# Replacements in a nanobody designed against KhpA

The nanobody covers a surface of the RNA-binding protein KhpA made of exposed strands, neighbouring helices and their connecting loops. Every structure and outcome here is a computed prediction, untested by experiment.

Target sequence: MLEEALEHLVKGIVDNPDDVQVASRNLRRGRVLEVRVHPDDLGKVIGRNGRTARALRTVVGAIGGRGVRVDLVDVDHVR

Starting nanobody: QVQLQESGGGLVQAGGSLRVSCAASGRISDDYAMAWFRQAPGKEREFLAAMLDEYMALYGDSVRGRFTISRDYAKNSVDLQLDGLRPEDTAVYYCAAGRLSTDVRNPEDSTYWGQGTQVTVSS

Predicted starting complex, target first:
Amino acid sequence: MLEEALEHLVKGIVDNPDDVQVASRNLRRGRVLEVRVHPDDLGKVIGRNGRTARALRTVVGAIGGRGVRVDLVDVDHVR
Amino acid sequence: QVQLQESGGGLVQAGGSLRVSCAASGRISDDYAMAWFRQAPGKEREFLAAMLDEYMALYGDSVRGRFTISRDYAKNSVDLQLDGLRPEDTAVYYCAAGRLSTDVRNPEDSTYWGQGTQVTVSS
Repeated sequence: MLEEALEHLVKGIVDNPDDVQVASRNLRRGRVLEVRVHPDDLGKVIGRNGRTARALRTVVGAIGGRGVRVDLVDVDHVR
Repeated sequence: QVQLQESGGGLVQAGGSLRVSCAASGRISDDYAMAWFRQAPGKEREFLAAMLDEYMALYGDSVRGRFTISRDYAKNSVDLQLDGLRPEDTAVYYCAAGRLSTDVRNPEDSTYWGQGTQVTVSS
């Protein structure tokens, strides 16, 4: 449910929606949503000055509660 | 001027764990992300993880599932939990802070750097 909602939102933001993956893990301290996106789309998910990331976190917090964390995974980041 | 200081490095056997911590000596504004990098001898600095905000983190794929970034409010630090350590994880681990308006994964965009803490993993 929450994973599907976050996946839908992220697919609406990025240029490569087919590369979007969301997985849920349950830890002692709460639930973690792991989000993988195309490396070229990480900037879109974060947004200018972090605005998009904050909006996504706010929606996740409203639906899933304060114990939910979101982890973004950089798949092919090489510098 | 903000100063970053790492702690928690040391020698550990393969398969072991360490927790490294990064304390800031001043206030870092909300438009910065705290991040961890590492540099092995003869290699370029490698991005490991960043705290984008209180509940959102970014990880490099090479350390996904083994390393965990978190904030410790009691110590006012950003910590990196290193699990499942291997000899190839031997490196100097650096704390950094960079603006969210830049690419936080790029070490050239970081504004503040710590001095580093050595992590050595024996076989």

Numbering runs sequentially along each chain, without an antibody scheme. All replacements are in the binder, and each round is compared with the parent sequence, the best design so far.

## Round 1: Y59H and R105S

What happens with Y59H and R105S? In CDR2, Y59 rests on target D71 and forms backbone hydrogen bonds with L72 and D74. In CDR3, R105 contacts target L42 and H77 and makes a salt bridge with D74.

Predicted affinity is lower, and the model finds no reliable pose. Losing the salt bridge may contribute.

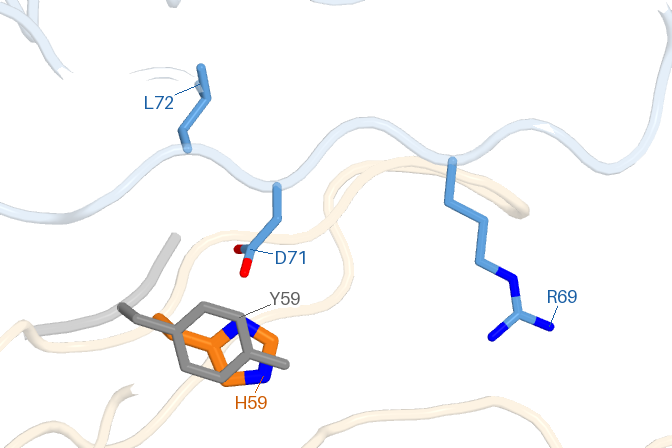
Y59H near target D71 and L72, with the old side chain gray, the new one orange and target residues blue. Dashes in these pictures mark polar contacts in a single prediction; the text follows the consensus of the predictions, so the two can differ.

## Round 2: Y55G and M56T

What do Y55G and M56T do to CDR2? Y55 lies against target R57 and bonds to the V70 backbone, while M56 touches target A53 and V70.

The modelled interaction gets weaker. The pose is uncertain, but both smaller residues plausibly give up packing surface.

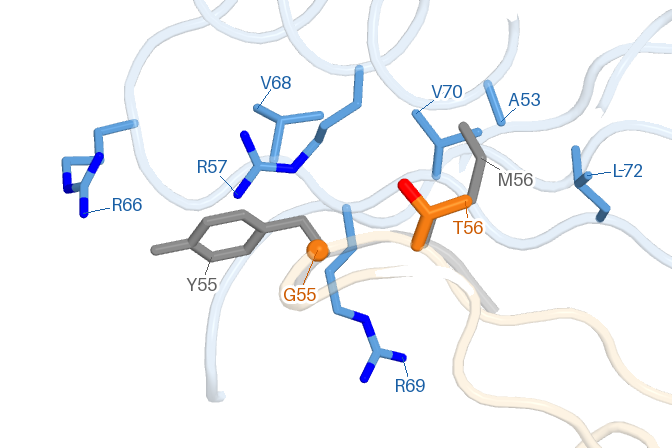
Y55G and M56T near target A53, R57 and V70.

## Round 3: D31A and Y59F

How does the design respond to D31A and Y59F? D31, in CDR1, has no steady partner, and Y59 sits on target D71.

Predicted affinity is essentially unchanged, so the parent stays. The tyrosine hydroxyl may be dispensable, though no dependable pose supports this.

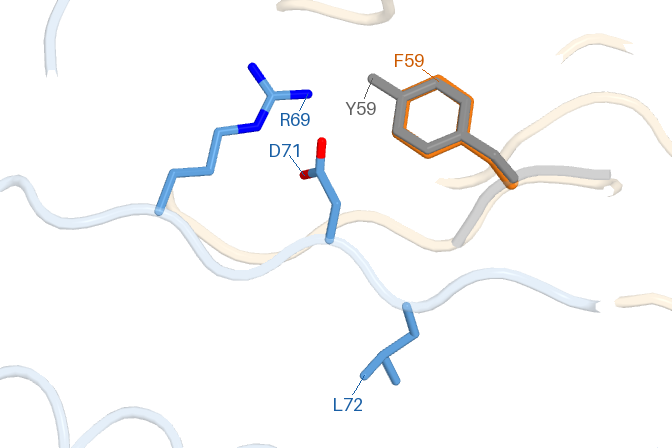
Y59F near target D71 and L72.

## Round 4: Y55F and M56W

What follows from Y55F and M56W? The original pair covers target R57, A53 and V70.

The predicted effect is negative, with no trustworthy pose. Rigid tryptophan may fit poorly where flexible methionine lay, but the lost hydroxyl could also matter.

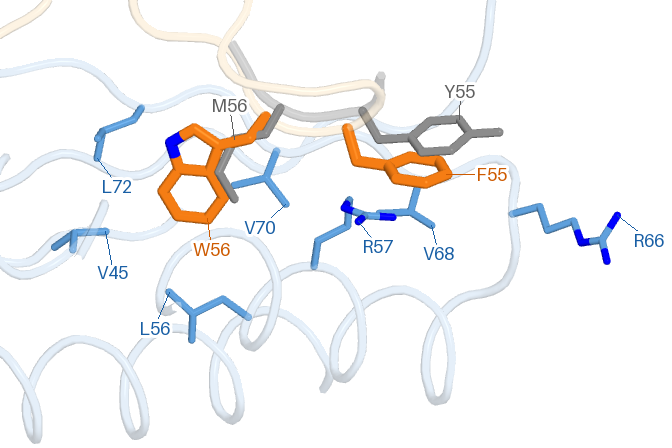
Y55F and M56W near target R57 and V70.

## Round 5: Y55I and S101L

How do Y55I and S101L fare? Y55 leans on target R57, and S101 in CDR3 only grazes target N49.

The pair is expected to reduce affinity. The binder's placement is too uncertain to show why.

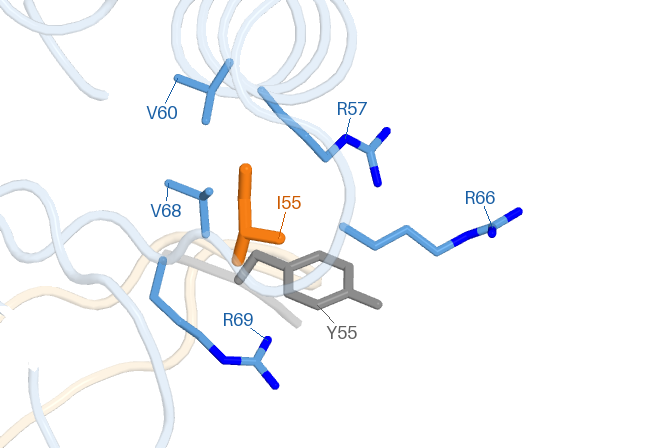
Y55I near target R57, R66 and R69.

## Round 6: Y55R and T102P

What about Y55R with T102P? Y55 contacts target R57 and V70, while T102 in CDR3 has no lasting contact.

The modelled interaction gets stronger, and this becomes the parent sequence. R55 keeps the backbone bond, lies along target R57, R66 and R69, and hydrogen-bonds to the R66 backbone. P102 settles on target G43 and G47. Arginine's reach may offset charge repulsion, and glycines leave room for a proline ring, so either could be responsible.

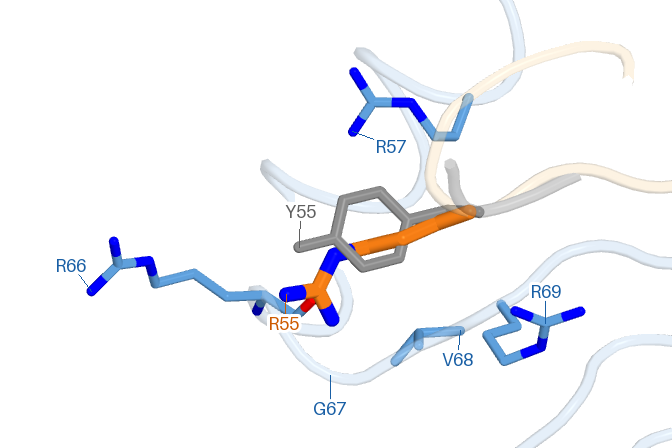
Y55R near target R57, R66 and R69.

## Round 7: L58V and Y59L

What comes of L58V and Y59L in CDR2? L58 touches target L42 and L72. Y59 rests on target D71, its backbone now bonded only to L72.

Predicted affinity is much higher, and both replacements are kept. V58 retains target L72, while L59 keeps its predecessor's contacts and regains the D74 backbone bond. The smaller side chains may let the binder and target strands pair more closely.

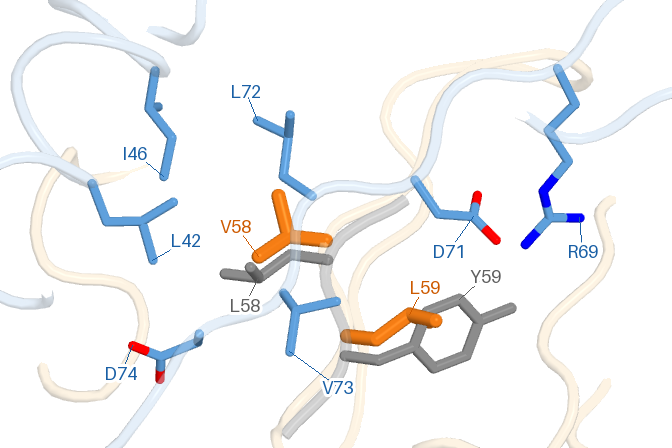
L58V and Y59L near target D71, L72 and D74.

## Round 8: L59I and E108S

Do L59I and E108S change anything? L59 touches target D71 and pairs with L72 and D74, whereas E108 in CDR3 has no regular partner.

The predicted effect is positive, and both are carried forward. I59 keeps the backbone bonds and shifts its packing to target V73, and framework F47 gains target D74. Isoleucine suits strands and hydrophobic neighbours, a likely explanation, though S108 could act indirectly despite making no steady contact.

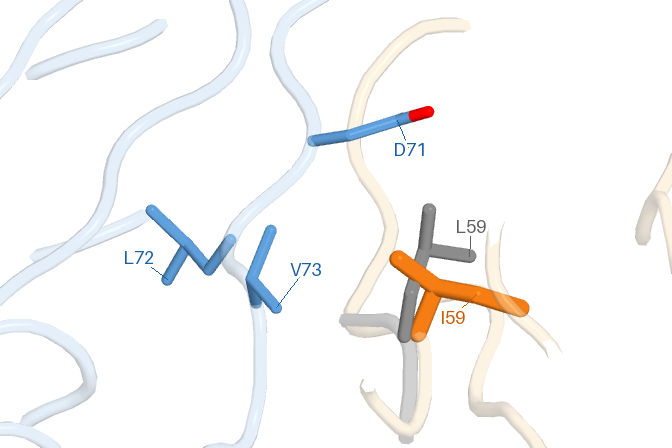
L59I near target D71, L72 and V73.

## Round 9: A57F and S101V

What is the effect of A57F and S101V? A57 in CDR2 pairs with the backbone of target V70 and L72, and S101 brushes target I46.

They are predicted to diminish binding. F57 keeps the pairing and reaches target R69, but V101 finds no partner. Binder D31 and R99 lose contacts with target R54 and N49, respectively, suggesting that the loops shift.

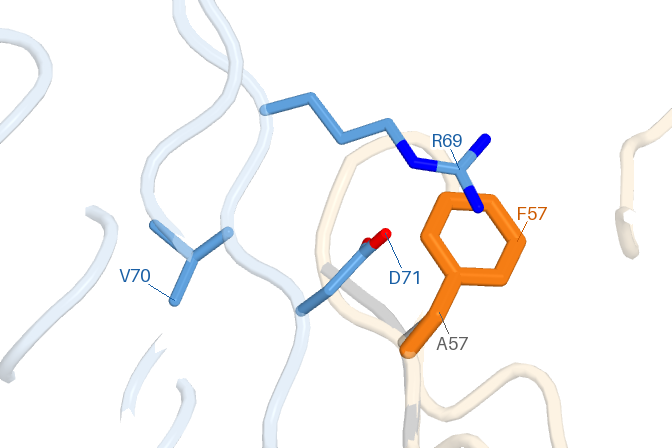
A57F near target R69, V70 and D71.

## Round 10: R55M and A57G

Where do R55M and A57G lead? R55 touches target R57 and R66, and both binder positions make backbone bonds to the target strand.

Predicted affinity stays about level, and the parent is retained. The strand pairing survives, and M55 lies on target R57 and R69. Relief from charge repulsion may balance the lost R66 hydrogen bond.

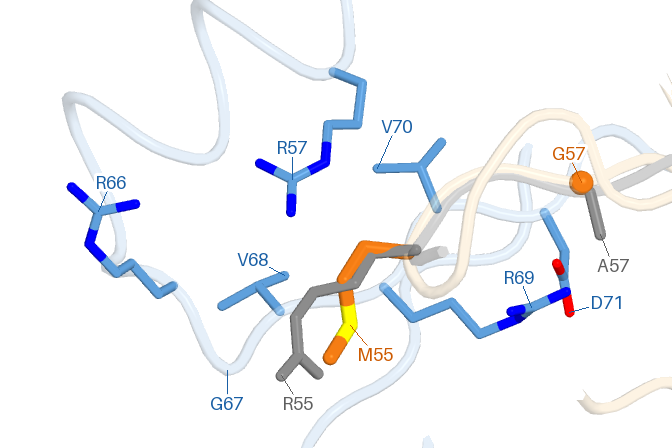
R55M and A57G near target R57, R69 and V70.

## Round 11: D31S and P102T

What do D31S and P102T bring? In this parent, D31 hydrogen-bonds to target N49 and R54, and P102 sits on target G43.

The modelled interaction gets much weaker. Neither new residue holds a steady contact, and binder L100 leaves target I46. The grip on the helices and adjoining loop probably loosens.

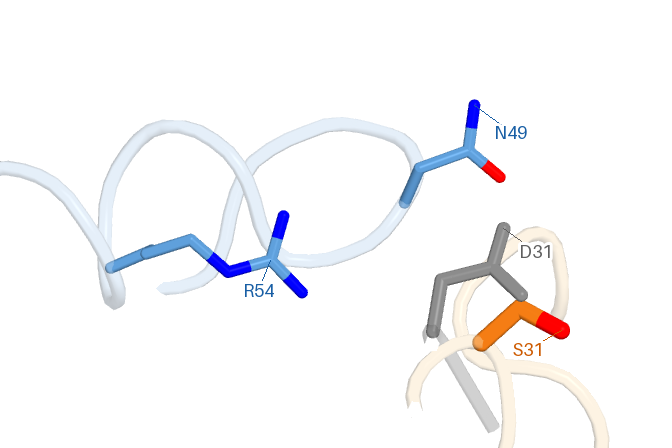
D31S near target N49 and R54.

## Round 12: R55P and L100I

How do R55P and L100I play out? R55 contacts target R57, R66 and V70. L100 in CDR3 touches target I46 and hydrogen-bonds through its backbone to N49.

Predicted affinity is far lower. P55 still pairs with target V70 but loses R66, and I100 merely touches target N49. Branching nearer the backbone may disturb CDR3, although proline could share responsibility.

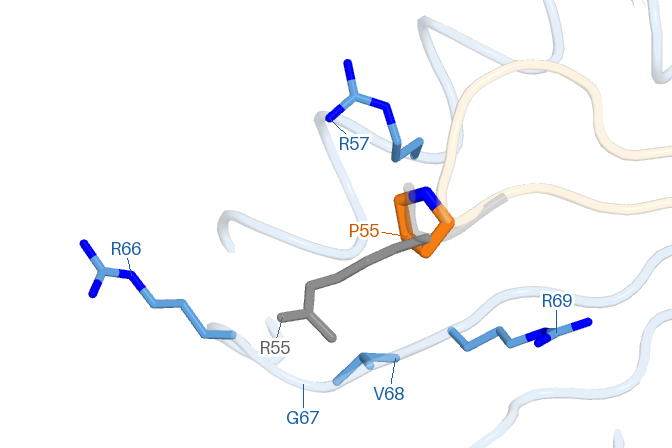
R55P near target R57, R66 and R69.

## Round 13: D31I and I59P

What results from D31I and I59P? D31 bonds to target N49 and R54, while I59 pairs with target L72 and D74 and touches V73.

The predicted effect is strongly negative. I31 has no stable contact. P59 touches target D71 and V73 but loses the backbone bonds, probably because proline lacks an amide hydrogen. Framework D61 also loses its salt bridge with target R36.

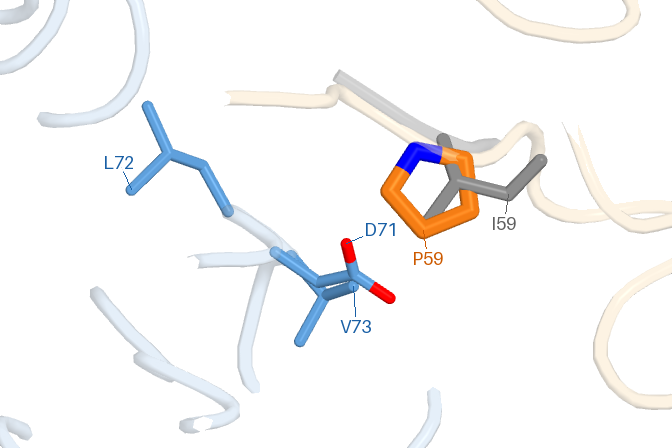
I59P near target D71, L72 and V73.

## Round 14: A57E and R99K

How does the interface take A57E and R99K? A57 pairs with target V70 and L72, and R99 in CDR3 rests on target N49.

The pair is expected to reduce affinity sharply. E57 gains a salt bridge with target R29 but presses against negatively charged D71, and K99 loses N49. Repulsion and lost loop contacts may outweigh the new bridge.

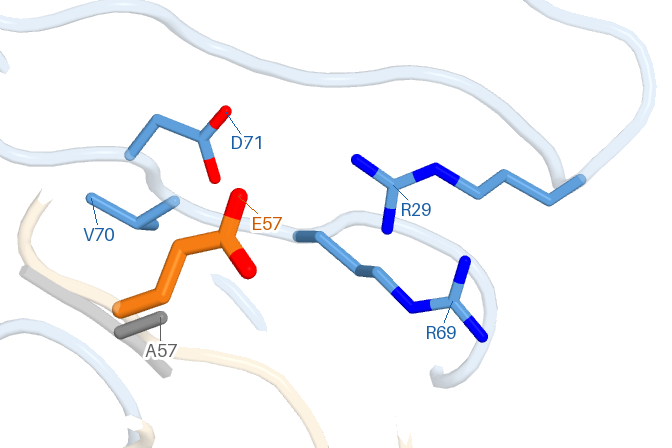
A57E near target R29 and D71.

## Round 15: R55S and M56H

What happens under R55S and M56H? R55 reaches target R57 and R66, while M56 spans target A53, R57, V70 and L72.

Predicted affinity is much lower. S55 keeps only its backbone bond, and H56 loses target A53 and L72. These shorter, polar residues probably leave a largely hydrophobic patch poorly covered.

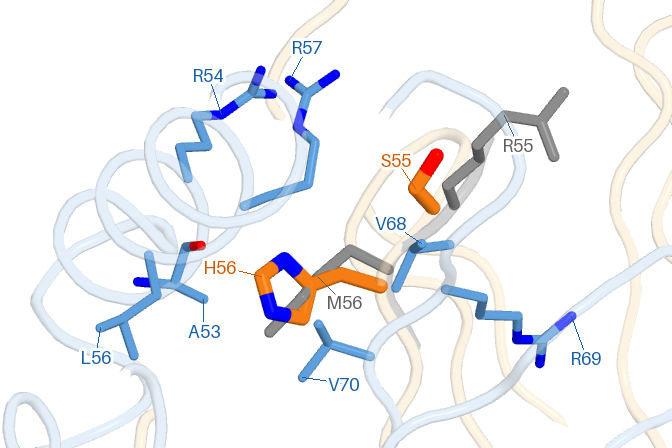
R55S and M56H near target A53, R57 and V70.

## Round 16: P102S and R105S

What do P102S and R105S do to CDR3? P102 touches target G43. R105 forms salt bridges with target D74 and D76 and bonds to the V75 backbone.

The modelled interaction gets far weaker. S102 still touches target G43, but S105 manages only a hydrogen bond to target D74. Lost charge pairing is a likely cause, perhaps alongside a more flexible loop.

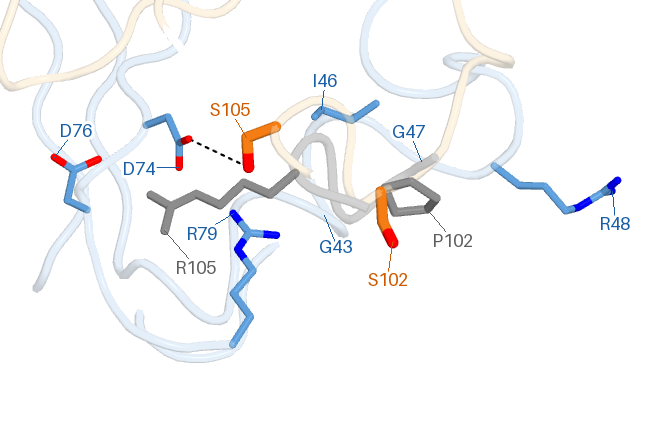
P102S and R105S near target G43, D74 and D76.

## Round 17: A57P and R99F

What is the result of A57P and R99F? A57 bonds to the backbone of target V70 and L72, and R99 touches target N49.

They are predicted to diminish binding greatly, and no credible pose emerges. Proline may interrupt the strand pairing, though its effect cannot be separated from that of R99F.

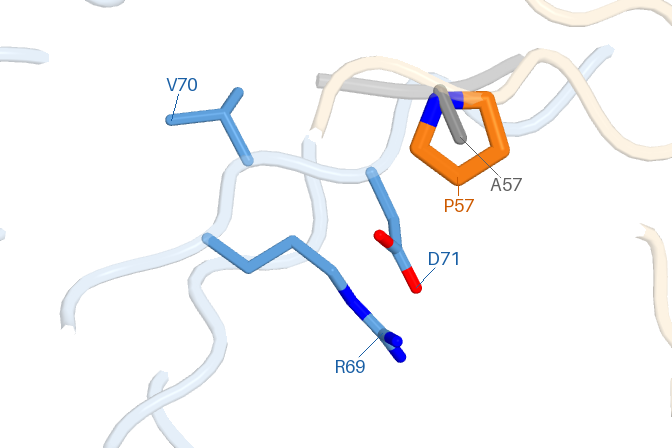
A57P near target R69, V70 and D71.

## What KhpA wants from a binder

The best design comes from round 8 and carries Y55R, L58V, Y59I, T102P and E108S. Its modelled interface is confident, and its predicted affinity is far higher than the starting nanobody's.

Final sequence: QVQLQESGGGLVQAGGSLRVSCAASGRISDDYAMAWFRQAPGKEREFLAAMLDERMAVIGDSVRGRFTISRDYAKNSVDLQLDGLRPEDTAVYYCAAGRLSPDVRNPSDSTYWGQGTQVTVSS

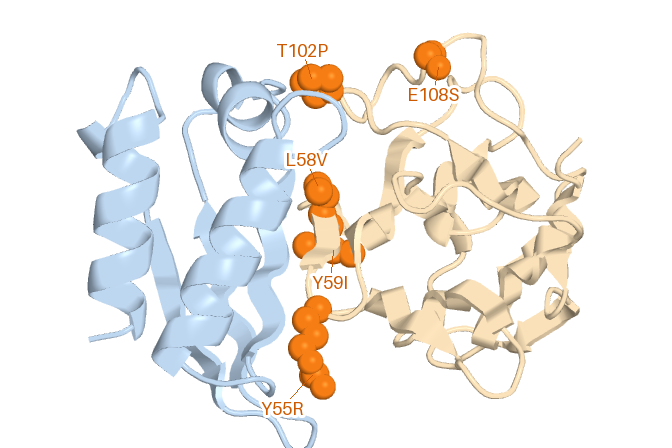
The final complex, with the target pale blue, the binder pale orange and changed side chains as orange spheres.

The predictions favor a CDR2 strand whose positions 55, 57 and 59 pair with the backbone of target V70, L72 and D74. They favor a long side chain at 55, methionine at 56, a small residue at 57, and compact hydrophobic residues at 58 and 59.

Around that strand, they favor keeping binder D31, R99 and L100 near target N49, P102 against target G43, and R105 beside target D74 and D76. Framework D61 and R64 add salt bridges with target R36 and E34, but were never varied.

The models argue against proline in the pairing strand, bulk or negative charge at 57, and short polar residues at 55, 56 or 105. Because replacements came in pairs, each single-position preference remains an inference.